# Nanobody variants against a DUF192 domain-containing protein

Target, a DUF192 domain-containing protein: MGGHPVQAEYAATPEALREGLMHRTALAADAGMLFELGEPDIHCFWMKNTLIPLSIAFIGRDGRIVDIQDMQPRSLEPHCPTAPATQALEMNQGWFARAGVRAGDRVTR

Starting nanobody binder, numbered sequentially along its chain: QLQLVESGGGLVQAGGSMRLSCAASRNIDDYGIGWHRQAPGKQRELVAKIFYTIIYYADSVKGRFTISRDNTKNTVYLQMNSLKVEDTAVYYCAATTLNGDETYWGQGTQVTVSS

Backbone model:
């Protein structure tokens, strides 16, 4: 991710997608979660039962970041990409800004 | 388990209009509902999506297609105006939950636009 290593847990099953990072009290500085969402769609996320501040990067079919949003702990406000996405990456809030990662950047695994 | 049934497809002349309906088997307040289409030999693409106040249209249909929801009937509509031959495809209704943990698909309805 922009030349910065990320230690991402991977969520692809319905159970893992639903759980996400809920109930976590901390996340290591370069740790995150990569969500596999399937078909390109407007996949919205919320922070229900999520206790730490996160940022989410929505990733399109071409492997590039569509947009990045900051999300407040416990908020029920939906966060939706501005264009269809196939994956999402959640990191500690501020991680993308510190790494210089922005919309349009290519994500490599 | 959510079931989705599309209706309203068929044959229409270019420049014409058609409305697709997606009827859900139960309440859809907590779902994002979208229309995808797949033309022969092409990848399936999202053409319109509605979730709460958020509405998305693909660039290829902006200004011609309108998505709307009637919560009293658990139904989502796609109004398609100024139809082009390029709009010919199977149109699928799909429902997604928050965080993407579930996705439900209808069986599809054919839309054919003739010149």
């Amino acid at each position: 991710m922009g030349g910065h290593p990320v230690q991402a847990e991977y969520a692809a099953t319905p159970e893992a997608l639903r759980e996400g990072l809920m109930h976590r009290t901390a996340l290591a500085a370069d740790a995150g979660m990569l969500f596999e969402l399937g078909e390109p769609d407007i996949h919205c996320f919320w922070m229900k039962n999520t206790l730490i501040p996160l940022s989410i990067a929505f990733i399109g079919r071409d492997g590039r970041i569509v947009d990045i949003q900051d999300m407040q702990p416990r908020s029920l406000e939906p966060h939706c990409p501005t264009a269809p996405a196939t994956q999402a990456l959640e990191m500690n809030q501020g991680w993308f800004a510190r790494a210089g990662v922005r919309a349009g950047d290519r994500v490599t695994r | 388990q959510l079931q989705l049934v599309e209706s309203g497809g068929g044959l229409v002349q270019a420049g014409g209009s058609m409305r697709l309906s997606c009827a859900a088997s139960r309440n859809i307040d907590d779902y994002g509902i979208g229309w995808h289409r797949q033309a022969p030999g092409k990848q399936r693409e999202l053409v319109a999506k509605i979730f709460y106040t958020i509405i998305y249209y693909a660039d290829s249909v902006k200004g011609r297609f309108t998505i709307s929801r009637d919560n009293t009937k658990n139904t989502v509509y796609l109004q398609m105006n100024s139809l082009k031959v390029e709009d010919t495809a199977v149109y699928y209704c799909a429902a997604t939950t928050l965080n993407g943990d579930e996705t439900y698909w209808g069986q599809g309805t054919q839309v054919t636009v003739s010149s």

All structures and changes in binding described here are computed predictions, not measurements.

## The CDR loops along target residues Asp41 to Trp46

Binder Thr96, in CDR3, only grazes target Asp41, Ile42 and His43. What consequence does p.Thr96Ile have for predicted binding?

Result: Predicted binding becomes much weaker, and no reliable bound arrangement emerges. There are no contacts to interpret, though a larger, nonpolar side chain may fit poorly here. The starting design remains the baseline.

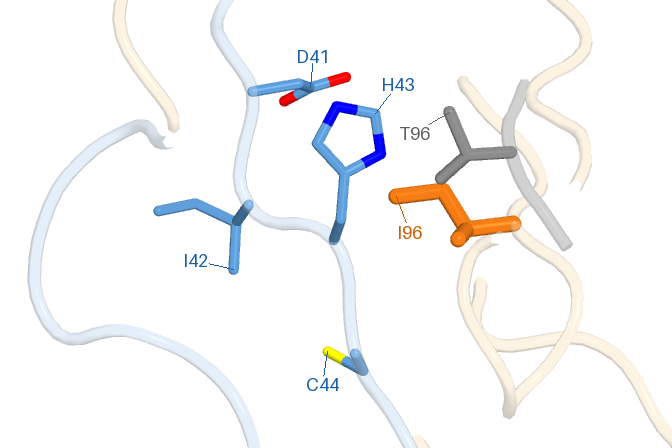
Binder p.Thr96Ile, with the old side chain gray, the new one orange, and target Asp41, Ile42, His43 and Cys44 blue. Dashes in these pictures mark polar contacts in a single prediction; the discussion ignores those that don't recur across predictions.

Binder Tyr56, in CDR2, rests against target Ile42 and Pro84. In the model, does p.Tyr56Pro tighten or loosen the complex?

Result: It loosens the modelled complex greatly, leaving the binder's placement uncertain. Proline removes the aromatic ring and constrains the backbone, and either could be responsible.

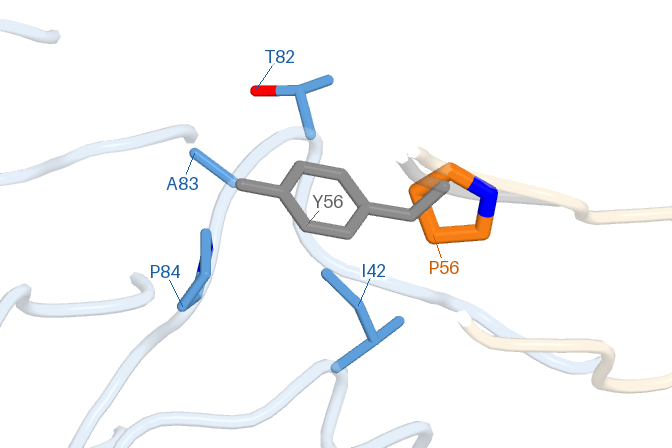
Binder p.Tyr56Pro near target Ile42 and Pro84.

Binder Phe51, in CDR2, lies against target Cys44. Is the p.Phe51Val variant likely to gain or lose affinity?

Result: Likely neither; predicted affinity holds about level. Valine still meets Cys44, suggesting that a smaller hydrophobic group suffices. The baseline keeps Phe51.

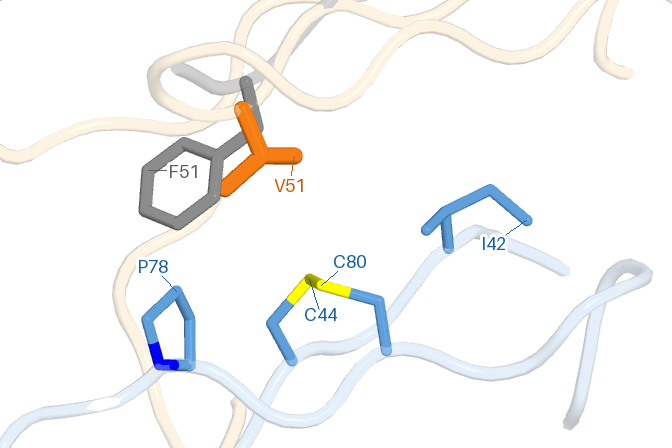
Binder p.Phe51Val with target Ile42, Cys44, Pro78 and Cys80.

Binder Thr97, in CDR3, just brushes target Cys44. Is p.Thr97Tyr a predicted gain, loss or wash?

Result: A wash, so Thr97 stays. Tyrosine only skims target Cys44 and Trp46, while binder Asp101 loses contact with target Pro14. The ring apparently finds little surface to cover.

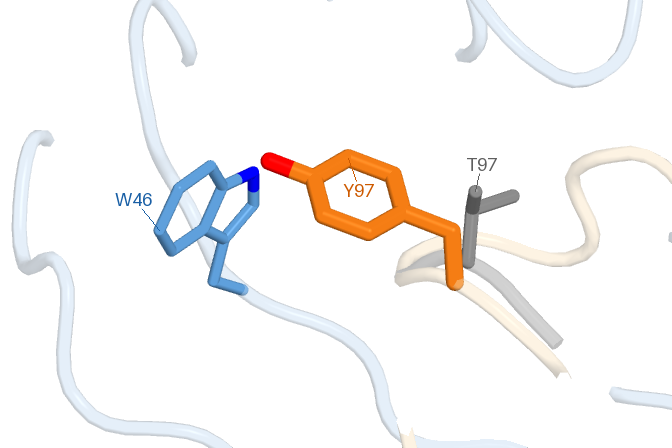
Binder p.Thr97Tyr beside target Trp46.

Binder Asn99, in CDR3, shares a backbone-to-backbone hydrogen bond with target Cys44, touches Phe45 and hydrogen-bonds to the Trp46 backbone. What does p.Asn99Phe do to predicted binding?

Result: Predicted binding becomes weaker. Phenylalanine keeps the Cys44 bond and leans on Phe45 and Trp46, but cannot replace the amide's hydrogen bond, which may explain the decline. Binder Tyr52 also parts from target Pro78.

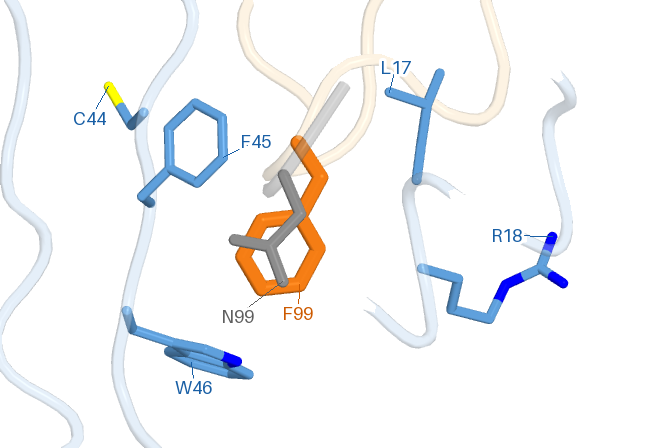
Binder p.Asn99Phe with target Cys44, Phe45 and Trp46.

Binder Leu98, in CDR3, nestles against target Cys44, Phe45 and Trp46. Does p.Leu98Met tighten or loosen the modelled complex?

Result: It tightens the modelled complex, and Met98 enters the baseline. Methionine keeps those contacts and also reaches target Pro78. Its longer, flexible chain probably covers this hydrophobic patch more fully.

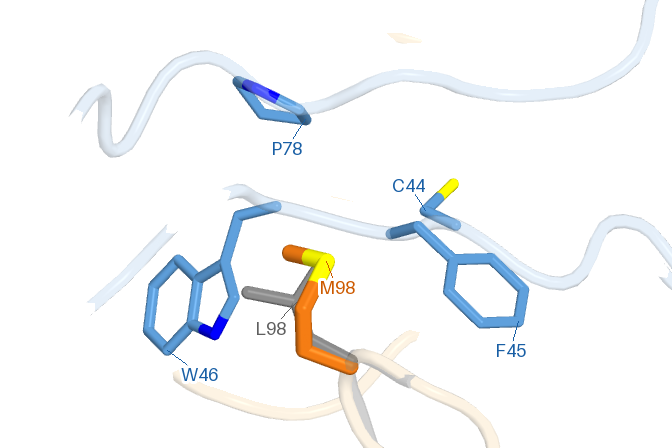
Binder p.Leu98Met with target Cys44, Phe45, Trp46 and Pro78.

Binder Asn99 still touches target Phe45 and bonds to the backbones of Cys44 and Trp46. Is the p.Asn99Gln variant likely to gain or lose affinity?

Result: It is predicted to gain affinity, and Gln99 joins Met98 in the baseline. Glutamine retains the Cys44 bond, lies against Phe45 and Trp46, and hydrogen-bonds to the backbone of target Leu17 instead of Trp46. The extra methylene seems to carry the amide to a better partner.

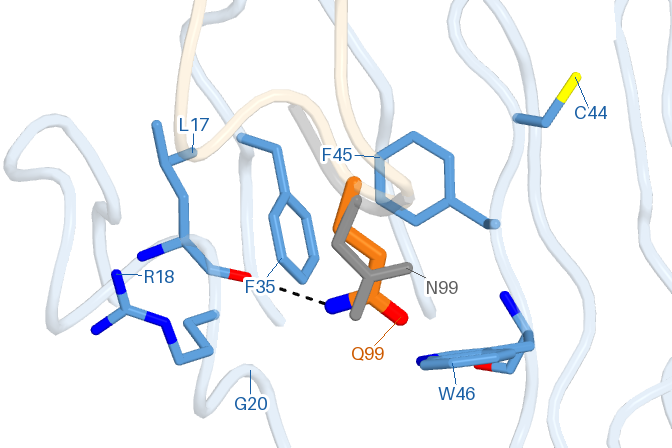
Binder p.Asn99Gln with target Leu17, Cys44, Phe45 and Trp46.

Binder Thr96 makes only glancing contact with target Asp41, Ile42 and His43. Is p.Thr96Leu a gain, loss or wash in the model?

Result: A predicted loss, although leucine makes fuller contact with Asp41 and His43. Together with the isoleucine variant, this suggests that nonpolar bulk is unwelcome beside these polar residues.

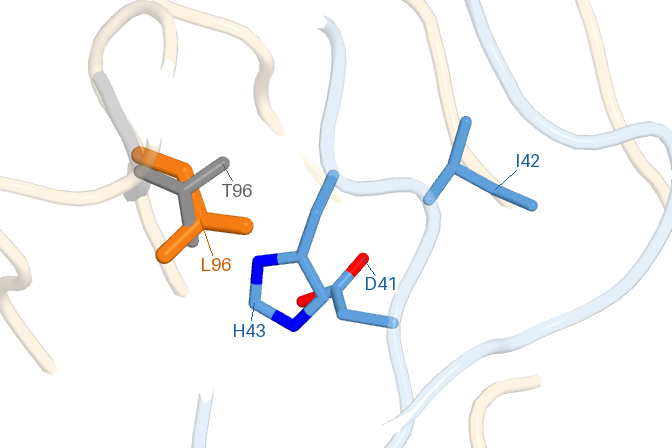
Binder p.Thr96Leu beside target Asp41, Ile42 and His43.

## CDR3 between the target's Leu17 helix and Phe45 loop

Binder Gln99 bonds to the backbones of target Leu17 and Cys44 and contacts Phe45 and Trp46. How does p.Gln99Ile affect predicted binding?

Result: Predicted binding becomes much weaker. Isoleucine keeps the Cys44 bond and touches target Leu17, Leu37, His43 and Phe45, but gives up the Leu17 bond and the Trp46 contact. Binder Lys49 and Gly100 gain hydrogen bonds to target Ile42 and Arg18, while binder His36 loses its bond to target Asp41 and framework packing against target Arg61 and Pro84 recedes. A side chain that branches next to the backbone may shift how the whole binder sits.

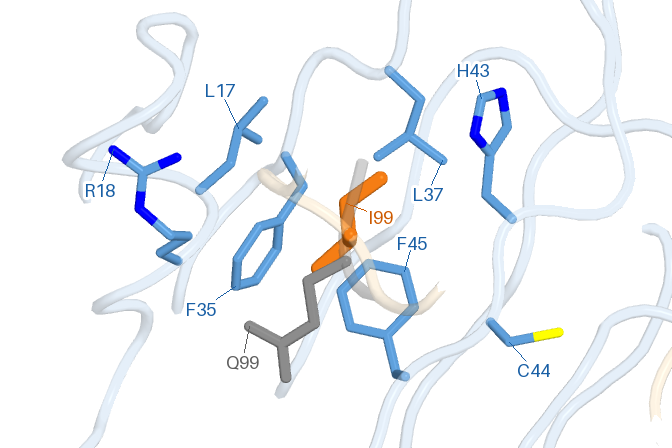
Binder p.Gln99Ile with target Leu17, Leu37, His43 and Phe45.

Binder Gln99 links target Leu17 with Cys44, Phe45 and Trp46. Does the replacement p.Gln99Val tighten or loosen the computed complex?

Result: It loosens the computed complex greatly. Valine makes the same contacts as isoleucine, and binder Lys49 again gains its bond as His36 loses its own. Binder Asp101 also stops pressing against target Pro14 and Arg18. Smaller size brings no rescue, which points to the branching and the missing amide.

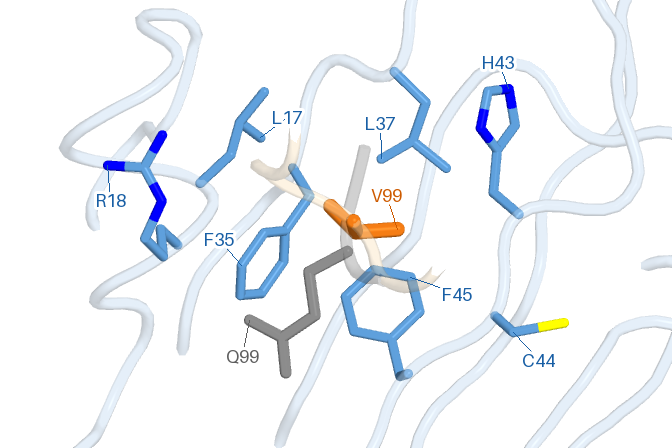
Binder p.Gln99Val with target Leu17, Leu37, His43 and Phe45.

Binder Asp101, in CDR3, touches Pro14 and Arg18 on the target helix and forms a salt bridge with Arg18. Is the p.Asp101Ala variant likely to gain or lose affinity?

Result: A large gain in affinity is predicted, and Ala101 joins the baseline. Alanine contacts only Arg18, and binder Phe51 now reaches target Pro78. A small side chain may let the loop settle better, and the salt bridge may not have repaid the cost of stripping water from aspartate.

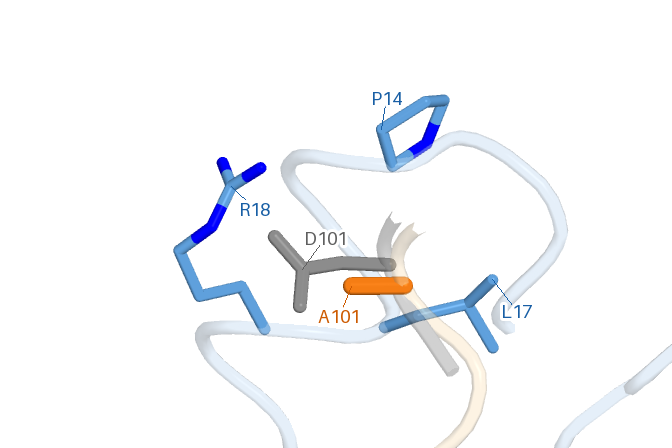
Binder p.Asp101Ala beside target Pro14, Leu17 and Arg18.

Binder Gly100, in CDR3, lightly brushes target Leu17, Leu37 and His43. Is p.Gly100His a predicted gain, loss or wash?

Result: A large predicted loss. Histidine presses against Leu37 and His43 and bonds to the Leu37 backbone, while binder Gln99 gains a bond to the backbone of target Trp46. However, binder Lys49 and Phe51 lose packing against target Asp41 and Pro78, respectively. These contacts do not explain so large a drop; the loop may need glycine's compactness or backbone freedom.

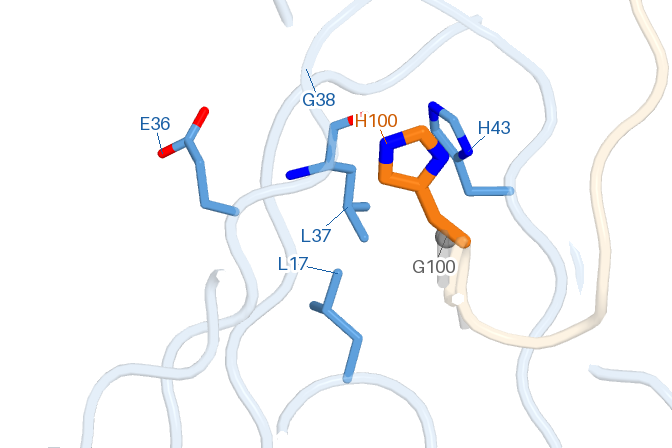
Binder p.Gly100His with target Leu17, Leu37 and His43.

Binder Met98 covers target Cys44, Phe45, Trp46 and Pro78. With Gln99 and Ala101 in place, what consequence does p.Met98Leu have for predicted binding?

Result: Predicted binding becomes weaker. Leucine misses Pro78 while keeping the other contacts. Binder Tyr52 also loses target Pro78, and binder Gln99 loses target Trp46, so methionine may help seat its neighbours as well as reaching farther.

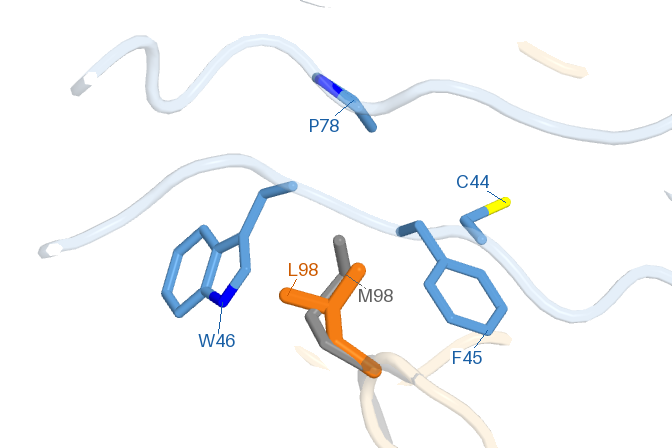
Binder p.Met98Leu with target Cys44, Phe45, Trp46 and Pro78.

Binder Ala101 sits against target Arg18. In the model, does p.Ala101Leu tighten or loosen the complex?

Result: It loosens the modelled complex greatly. Leucine touches both target Pro14 and Arg18, but binder Glu102 loses its salt bridge to Arg18. Binder Lys49 and Phe51 also lose packing against target Asp41 and Pro78. Since charged aspartate and nonpolar leucine both trail alanine, size is the likely issue.

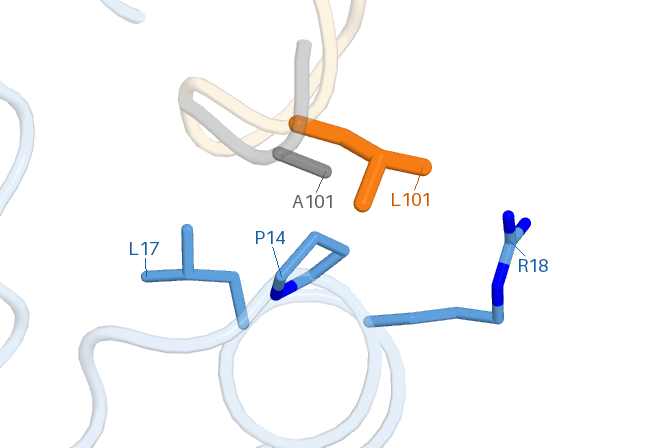
Binder p.Ala101Leu beside target Pro14, Leu17 and Arg18.

Binder Gln99 rests on target Phe45 and Trp46 and bonds to the Leu17 and Cys44 backbones. Is the p.Gln99Met variant likely to gain or lose affinity?

Result: It is predicted to lose affinity. Methionine adds contact with target Phe35 and keeps everything except the Leu17 bond. Packing of binder Lys49 and Phe51 against target Asp41 and Pro78 is again lost. As methionine resembles glutamine in length, the amide itself probably matters.

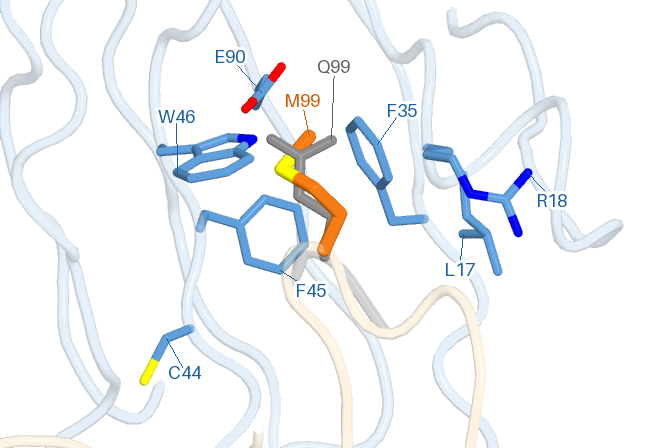
Binder p.Gln99Met with target Leu17, Phe35, Phe45 and Trp46.

## CDR2 against target Ile42 and Pro84

Binder Tyr56 spans target Ile42 and Pro84. Is p.Tyr56Val a gain, loss or wash in the model?

Result: A predicted loss. Valine meets Ile42 but falls short of Pro84. Framework contacts around target Asp41 and Arg61 rearrange, and binder Phe51 loses target Pro78. Both replacements at this position remove the ring, suggesting that its reach is useful.

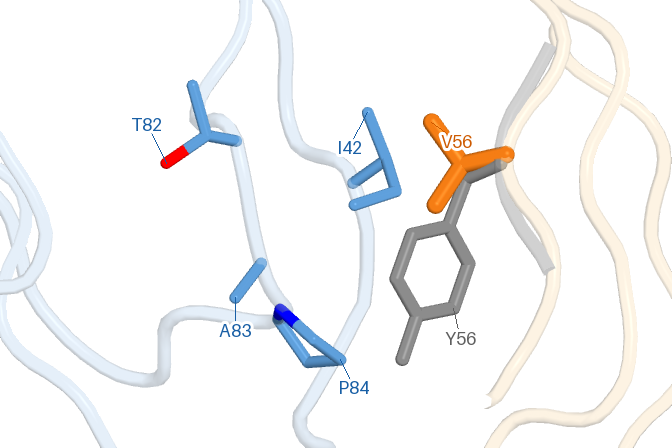
Binder p.Tyr56Val near target Ile42 and Pro84.

## The whole interface

The best design carries p.Leu98Met, p.Asn99Gln and p.Asp101Ala. It is predicted to bind far better than the starting design, with a confidently modelled interface.

Its sequence: QLQLVESGGGLVQAGGSMRLSCAASRNIDDYGIGWHRQAPGKQRELVAKIFYTIIYYADSVKGRFTISRDNTKNTVYLQMNSLKVEDTAVYYCAATTMQGAETYWGQGTQVTVSS

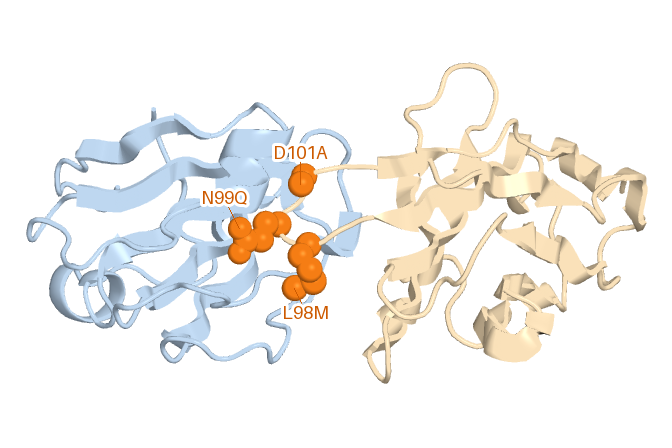
The final complex, with the target pale blue, the binder pale orange, and the changed side chains Met98, Gln99 and Ala101 as orange spheres.

The predictions favor a CDR3 that pairs its backbone with target Cys44 and fits closely on either side. Binder position 98 does best with a long, flexible hydrophobic chain that reaches target Pro78, and position 99 with an amide long enough to bond to the backbone of target Leu17. Small residues suit the following positions, glycine at 100 and alanine at 101, while binder Glu102 supplies the salt bridge to target Arg18.

In CDR2, the predictions favor keeping Tyr56 across target Ile42 and Pro84. Binder Phe51, Tyr52 and Ile54 cover target Cys44, Pro78 and Cys80. The starting design tolerates valine at 51, as it does tyrosine at CDR3 position 97.

Further modelled contacts come from residues that no variant tests. Binder His36 and Lys49 make polar bonds to target Asp41, binder Arg44 and Trp105 meet target Glu39, and binder Gln43 bonds to target Arg61. Binder Leu46 lies against target Asp41, Ile42 and Pro84.

The predictions argue against nonpolar bulk at binder position 96, proline or valine at 56, and larger side chains at 100 or 101. They also disfavor hydrophobic residues at 99, especially those that branch next to the backbone. Added contacts appear to help only when the rest of the interface stays well seated.